# A nanobody interface on a Helicobacter OB domain

The nanobody covered a surface of strands and neighbouring loops on a transport-associated OB type 1 domain-containing protein from Helicobacter. A tryptophan in one target loop faced CDR1 and CDR2, while the target's strands met CDR3. All structures and changes in binding described here were computed by a model, and none was measured.

Target sequence: MNQLKAQIISLQESENILFIKMSAQDYCFSAVGLGGDYVLWEQVDLCFKESDVMLAHPKSAGLISARNKFLSPILHIEHNGVLARVEFDVLETKVCALITYEALRELQVEQHDKFYWFVKSSDLIVQKRA

Starting nanobody sequence: EVQLQASGGGLVQAGGSLRLSCAASGSTSSSLQSAWYRQSPGKERELVAKSSGRYTKYADSVKGRFTISNDAAKNTVDLQMNSLKPEDTAVYYCNAVYEKASGGVNLFITVWGQGTQVTVSS

A model of the two together, with the target as the first chain:
């Protein structure tokens, strides 16, 4: 489970659907929620599964529906022939992606390279801090 | 390229009023958040007021005296300062936070204006 610290910057509500924009330093994250008592400028934790993180090659920056898309250097790669775990250097912490080994090879993912990583707004979990 | 220009500072007697304006140029979209900060000599820059949509937040020292607002006709974010005190003397800075989707990456860009001096005489 990936976890980042962030602050709520914008809240929009329509028909019980809440669109939340959050700042993690200069990174702009957005999430979609159903209800909840979120407060503008509140400090929150952003949580998302490693398997929900997708990668794209730096030369293949296209238009995609994922609203959380960033370019980061790769710190470490670990694989077992079926799965690969790619660790990114993000905001003085780590973001990990779990992809297939075939995807790793096809994308030619290498340590210390910069790759796009992205996650859909519907795959983010916004956790309030106690 | 977005640029912010703060204006409206000056010399005023205690109990007086000033209106500061922060004008944005070079932007095709409105900011997500706008704020006014101030810095007195020998002190750190402190938040005075910020707004995001219909929501506002003020420093305790200025609540009830200062009002942050948007002026859509002038494309400015204004700070109305009433009942000014000598301790309000400072250089006032505005900033704004924008979304910038450049190169397929979604970032916030914080833009700062140059300062405008406010001096409140006793």
């Amino acid at each position: 489970m990936n976890q980042l610290k962030a602050q709520i910057i914008s809240l929009q509500e329509s028909e019980n659907i809440l669109f939340i924009k959050m700042s993690a330093q200069d990174y702009c994250f957005s999430a979609v929620g159903l209800g909840g008592d979120y407060v503008l400028w509140e400090q929150v934790d952003l949580c998302f599964k490693e398997s929900d993180v997708m990668l794209a090659h730096p030369k293949s920056a296209g238009l995609i529906s994922a609203r959380n898309k960033f370019l980061s250097p790769i710190l470490h790669i670990e694989h077992n022939g079926v799965l690969a775990r790619v660790e990114f250097d993000v905001l003085e912490t780590k973001v990990c992606a779990l992809i297939t080994y075939e995807a790793l090879r096809e994308l030619q993912v290498e340590q210390h390279d910069k790759f796009y990583w992205f996650v859909k707004s519907s795959d983010l979990i916004v956790q309030k801090r106690a | 390229e977005v640029q912010l220009q703060a204006s409206g500072g000056g010399l005023v007697q205690a109990g007086g009023s000033l209106r500061l304006s922060c004008a944005a140029s070079g932007s095709t979209s409105s900011s997500l958040q706008s704020a006014w900060y101030r810095q007195s000599p020998g002190k750190e820059r402190e938040l005075v007021a910020k707004s995001s949509g219909r929501y506002t937040k003020y420093a305790d020292s200025v609540k009830g005296r200062f009002t942050i607002s948007n002026d859509a006709a002038k494309n400015t974010v204004d700070l109305q300062m009433n009942s000014l005190k000598p301790e309000d003397t400072a250089v006032y800075y505005c900033n704004a936070v924008y979304e910038k989707a450049s190169g397929g990456v979604n970032l916030f860009i914080t833009v700062w204006g140059q300062g405008t001096q406010v001096t409140v005489s006793s």

Residues were numbered sequentially along each chain, without an antibody numbering scheme. Initially, binder Q33, K50, S52, Y55 and K57 gathered around target W41, while binder N106 and F108 formed backbone hydrogen bonds with target D26, C28 and K69. Each variant was made from, and compared with, the best design so far, called the template.

## CDR2 at the tryptophan loop

S52F ranked lower than the template. The serine had hydrogen-bonded to the backbone of target I9 and rested against L40 and W41. The variant could not be placed reliably, so crowding by the phenylalanine ring was only a possible explanation.

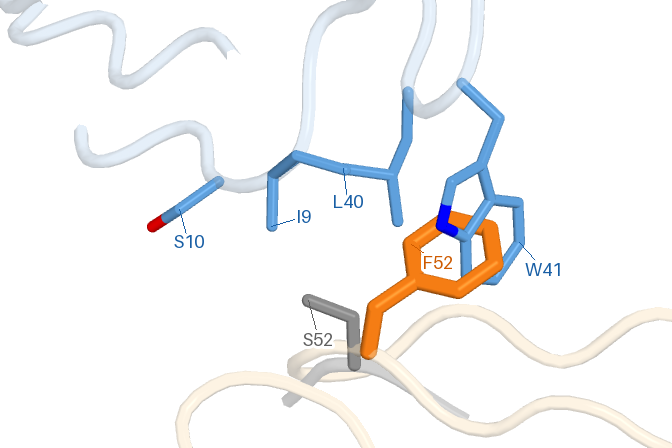
S52F laid onto the earlier design's pose near target I9, L40 and W41, with the old side chain gray, the new one orange and target residues blue. Only one of the repeated predictions is pictured each time, with dashes for its possible hydrogen bonds; only those that persist from model to model count as bonds in the text.

S52D with Y55D was predicted to be damaging. Both original residues had touched target L40 and W41, and the model found no dependable arrangement for the variant. Two carboxylates probably suited this nonpolar patch poorly, although their effects could not be separated.

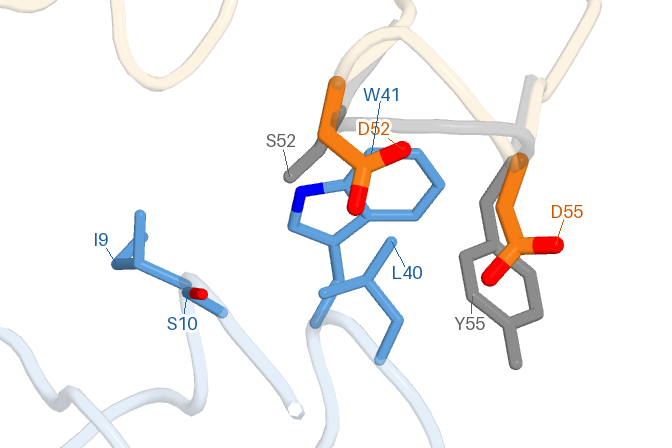
S52D and Y55D beside target I9, L40 and W41.

## CDR3 and CDR1 along the strands

V105S ranked higher and became the template. Valine had lain against target F70 and Y116, whereas serine kept the F70 contact and hydrogen-bonded to the L71 backbone. A small hydroxyl group may have helped here by satisfying a main-chain polar group.

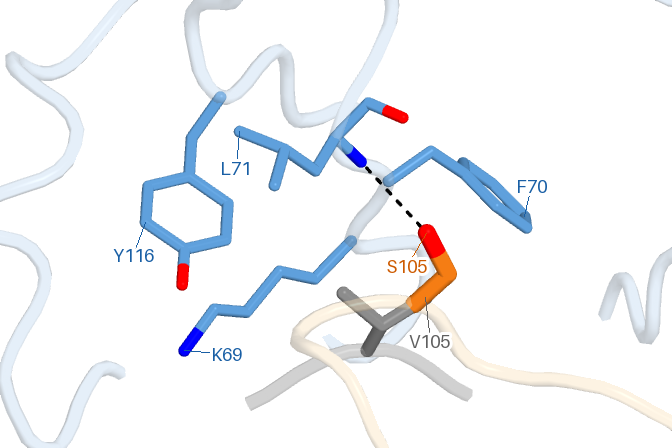
V105S with target K69, F70, L71 and Y116.

L32I made binding more likely, by the model, and was carried forward. Leucine in CDR1 had only grazed target I9 and K21, while isoleucine settled against I9. Branching nearer the backbone apparently gave a closer hydrophobic fit.

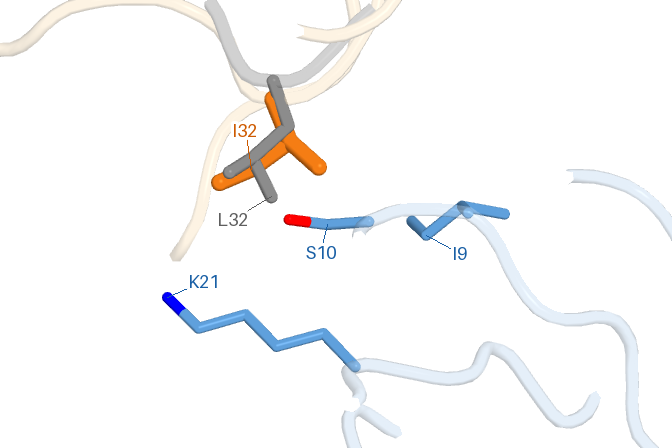
L32I near target I9, S10 and K21.

The reversion S105V ranked lower, so serine stayed. Valine touched target K69, F70 and Y116 but gave up the L71 hydrogen bond. Binder G103 gained a bond to target Y116, and binder N106 switched a bond from target R67 to K69. In this template, the serine arrangement seemed to outweigh the added contacts.

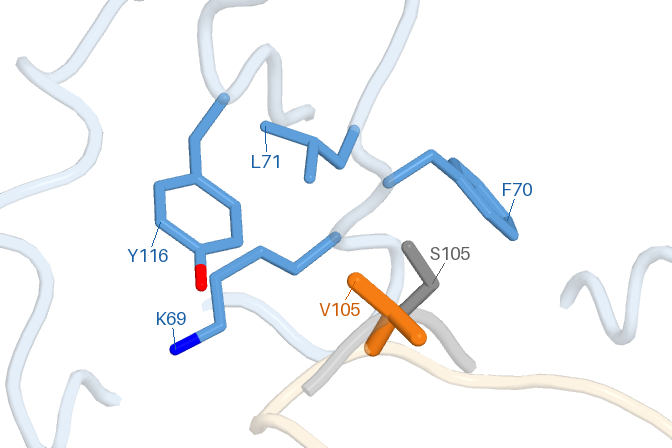
S105V among target K69, F70, L71 and Y116.

S51Q with G103T left the ranking about the same, and neither was kept. Binder position 51 remained at the fringe of target W41. Threonine 103, like glycine, only brushed target K69 and Y116, adding faint contact with A61 and L63. A new salt bridge from binder E99 to target R67 brought no evident net gain.

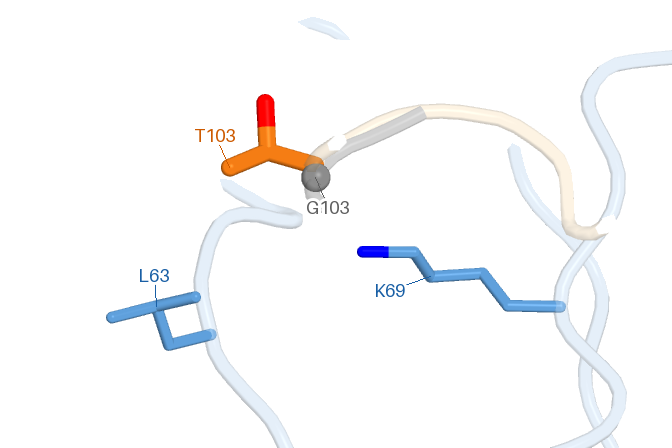
G103T near target L63 and K69.

N106G was predicted to be severely damaging. Asparagine had paired its backbone with target C28 and K69 and also bonded to the R67 backbone; glycine retained only the C28 pairing. Binder S105 lost its bond to target L71, although binder G103 gained one to target K69. The flexibility of glycine may have loosened this stretch of CDR3.

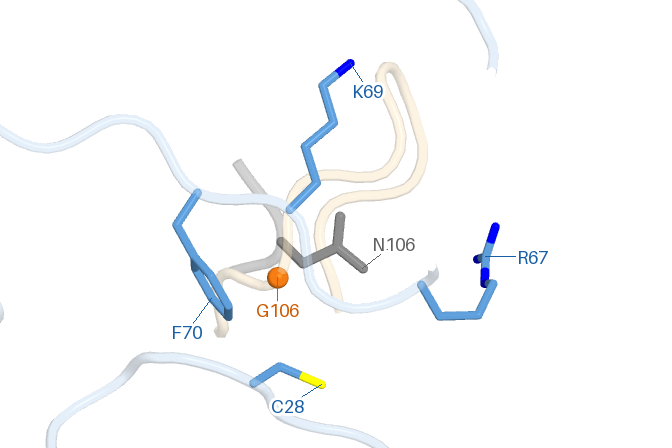
N106G with target C28, R67, K69 and F70.

G103E with F108L was predicted to be advantageous, and both entered the template. Where glycine had made little contact, glutamate leaned on target L71 and bonded through its backbone to Y116. Leucine preserved the backbone pairing with target D26 and most of phenylalanine's contacts, losing M22 but adding packing against D26. Binder L107 also reached target F70, while binder N106 lost its bond to target R67. Neither mutation could be credited alone.

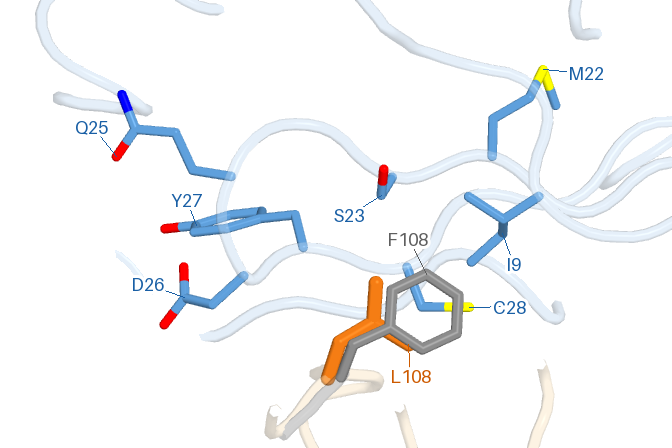
F108L among target I9, M22, S23, D26, Y27 and C28.

L107R ranked level with the template and was not retained. Leucine had contacted target Y27 and F70, whereas arginine lay along D26 and Y27 and formed a salt bridge with D26. Elsewhere, gains included a salt bridge from binder R54 to target E13, but binder S52, E99 and E103 lost packing. Polar gains may have offset nonpolar losses.

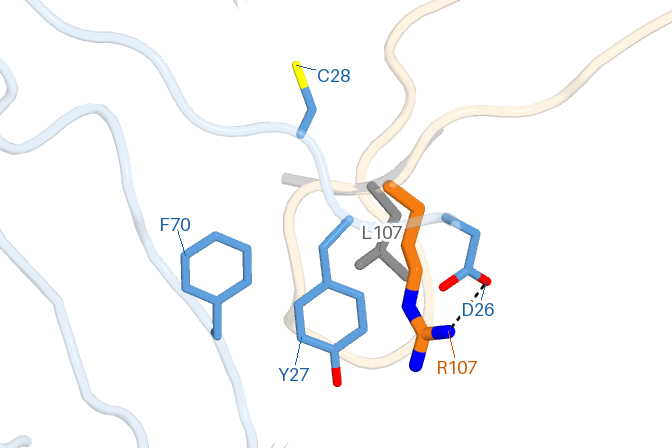
L107R beside target D26, Y27 and F70.

## Side-chain packing across the CDRs

K57M was predicted to be tolerated, with no advantage, and lysine stayed. Both side chains rested on target W41, suggesting that this contact used the hydrocarbon portion of lysine and did not need its charge.

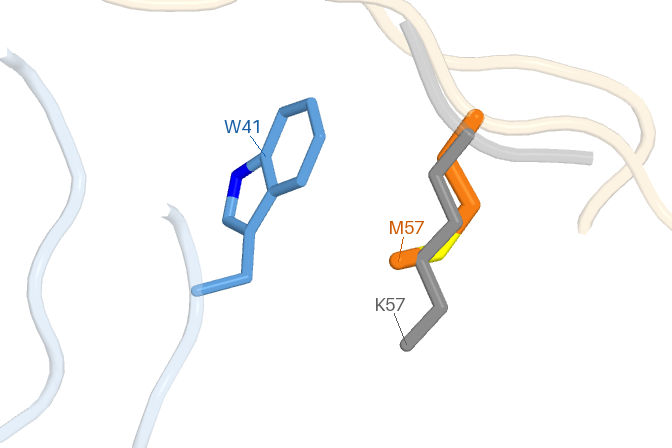
K57M next to target W41.

With I32V, predicted binding was essentially unchanged, as was the template. Valine maintained the contact with target I9, although binder E103 moved off target L71. Either beta-branched side chain appeared sufficient at this position.

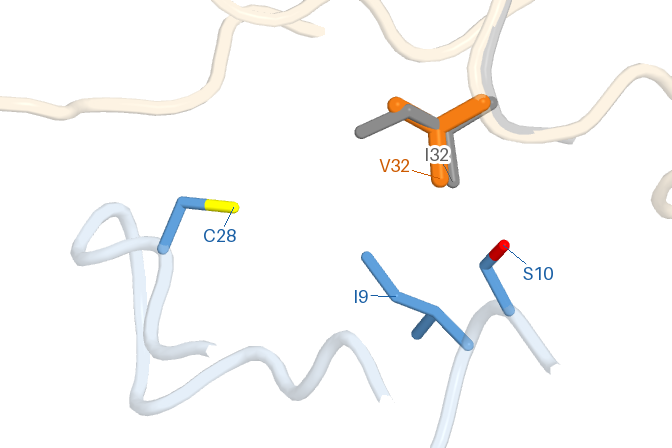
I32V near target I9, S10 and C28.

S52R with L107Y ranked far lower. Tyrosine kept leucine's contacts with target Y27 and F70, but arginine lost serine's I9 hydrogen bond and L40 contact, retaining only W41. Binder Q33 and K57 also disengaged from target W41, and binder E99 lost packing against target K21. This pattern suggested disruption by the long arginine, though neither mutation was tested alone.

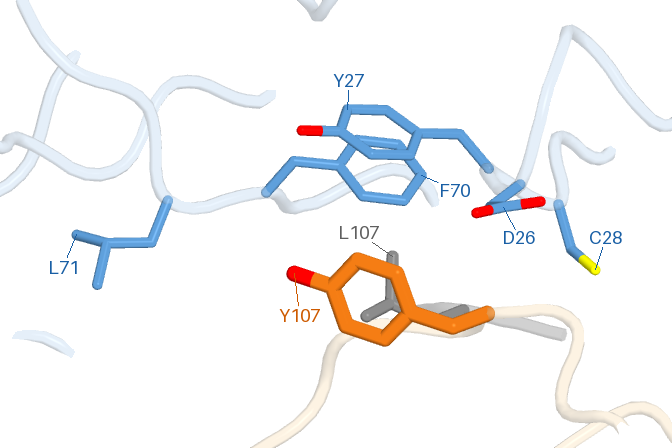
L107Y with target D26, Y27, F70 and L71.

S105T with L108T was much less likely to bind, by the model. Threonine 105 stayed against target F70 without the L71 hydrogen bond. Threonine 108 kept its backbone pairing with target D26 and added another bond there, but of leucine's packing against I9, S23, D26, Y27 and C28, only C28 remained. Losing that broad contact plausibly contributed, but each mutation's share was unresolved.

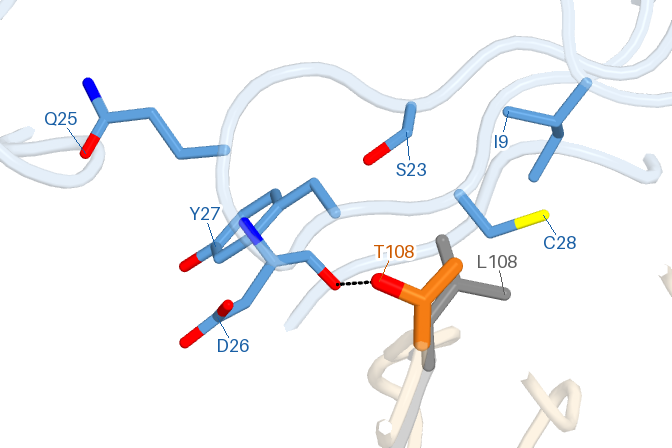
L108T among target I9, S23, D26, Y27 and C28.

K57F neither raised nor lowered the ranking appreciably and was not adopted. Phenylalanine contacted target W41 as lysine and methionine had, so an aromatic partner seemed to offer nothing extra.

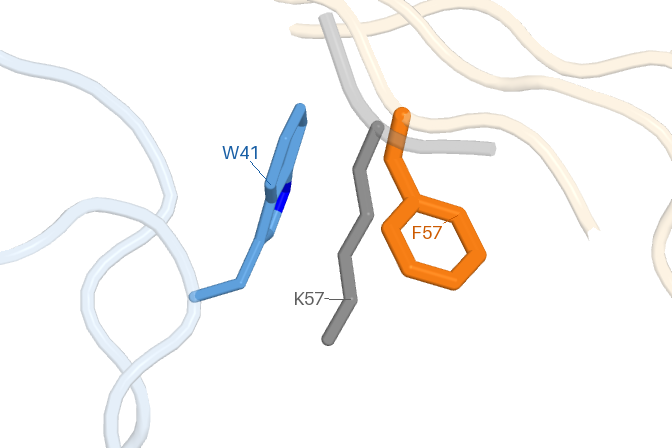
K57F next to target W41.

## Polar side chains facing the target backbone

S105V, now in the template carrying E103 and L108, ranked about the same, and serine was retained. Valine again exchanged the bond to target L71 for contacts with K69 and Y116, keeping F70. Binder N106 gained contact with target F70, while binder E103 lost target L71. The earlier preference for serine therefore appeared to depend on the surrounding loop.

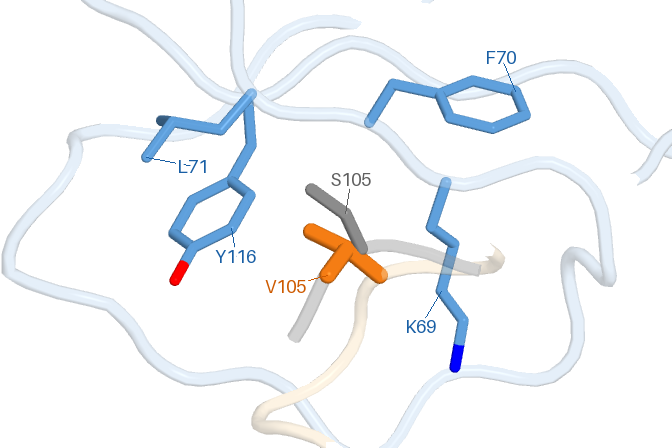
S105V with target K69, F70, L71 and Y116.

S52V reduced the modelled likelihood of binding. Valine preserved the contacts with target L40 and W41 but had no hydroxyl to bond to the I9 backbone. Together with the other substitutions here, this suggested that both the small size and the hydroxyl of serine mattered.

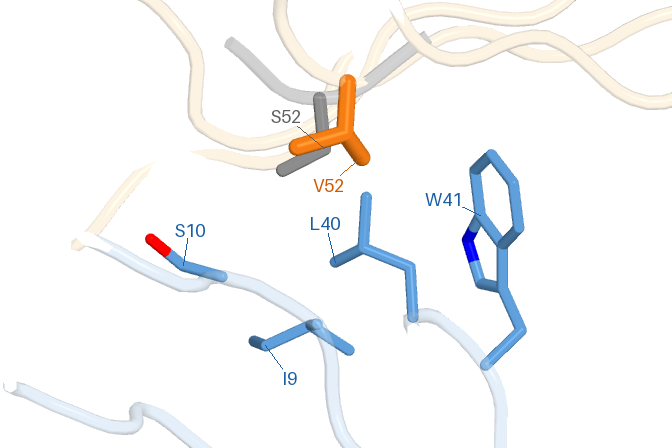
S52V beside target I9, L40 and W41.

N106E was predicted to be neutral and was not carried forward. Glutamate lost asparagine's additional bond to target K69 and gained contact with F70, while binder E103 left target L71. Unlike glycine, it preserved backbone pairing with both target C28 and K69, which probably mattered more than the particular side chain.

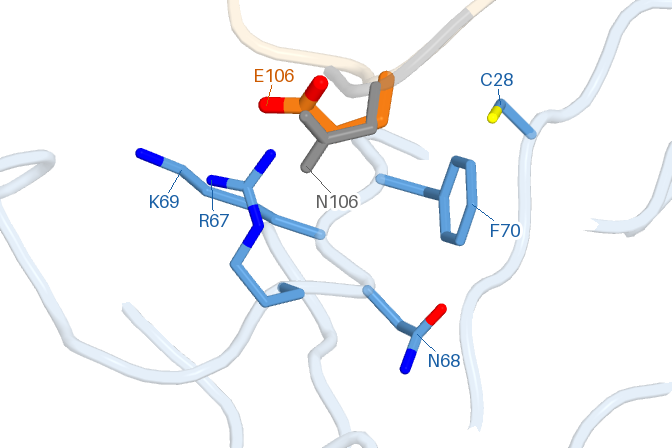
N106E with target C28, R67, K69 and F70.

## The interface as a whole

The best design combined L32I, G103E, V105S and F108L. It ranked far higher than the starting nanobody, and its interface was predicted with moderate confidence.

Final nanobody sequence: EVQLQASGGGLVQAGGSLRLSCAASGSTSSSIQSAWYRQSPGKERELVAKSSGRYTKYADSVKGRFTISNDAAKNTVDLQMNSLKPEDTAVYYCNAVYEKASEGSNLLITVWGQGTQVTVSS

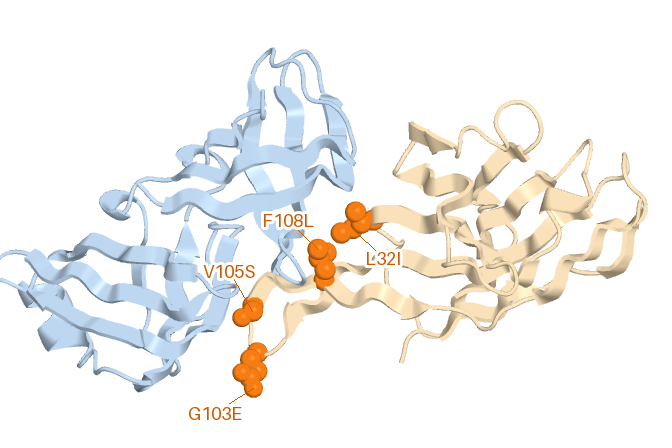
The final complex, with the target pale blue, the binder pale orange and the side chains that differ from the start as orange spheres.

Around target I9, L40 and W41, the predictions favored serine at binder position 52 and a beta-branched hydrophobic residue, isoleucine or valine, at 32. Binder Q33, K50 and Y55 completed this patch but were not tested individually. Position 57 accepted lysine, methionine or phenylalanine, all able to lie against the tryptophan.

In CDR3, they favored a residue at 106 that maintained backbone pairing with target C28 and K69, as asparagine and glutamate did, and a sizeable hydrophobic side chain at 108, best seen as leucine alongside E103. Serine at 105 matched or exceeded valine depending on its neighbours, and position 107 accepted leucine or arginine. The predictions argued against replacing S52 or placing glycine at 106 and, on the evidence of paired mutations only, against aspartates facing the tryptophan loop or threonines at 105 and 108.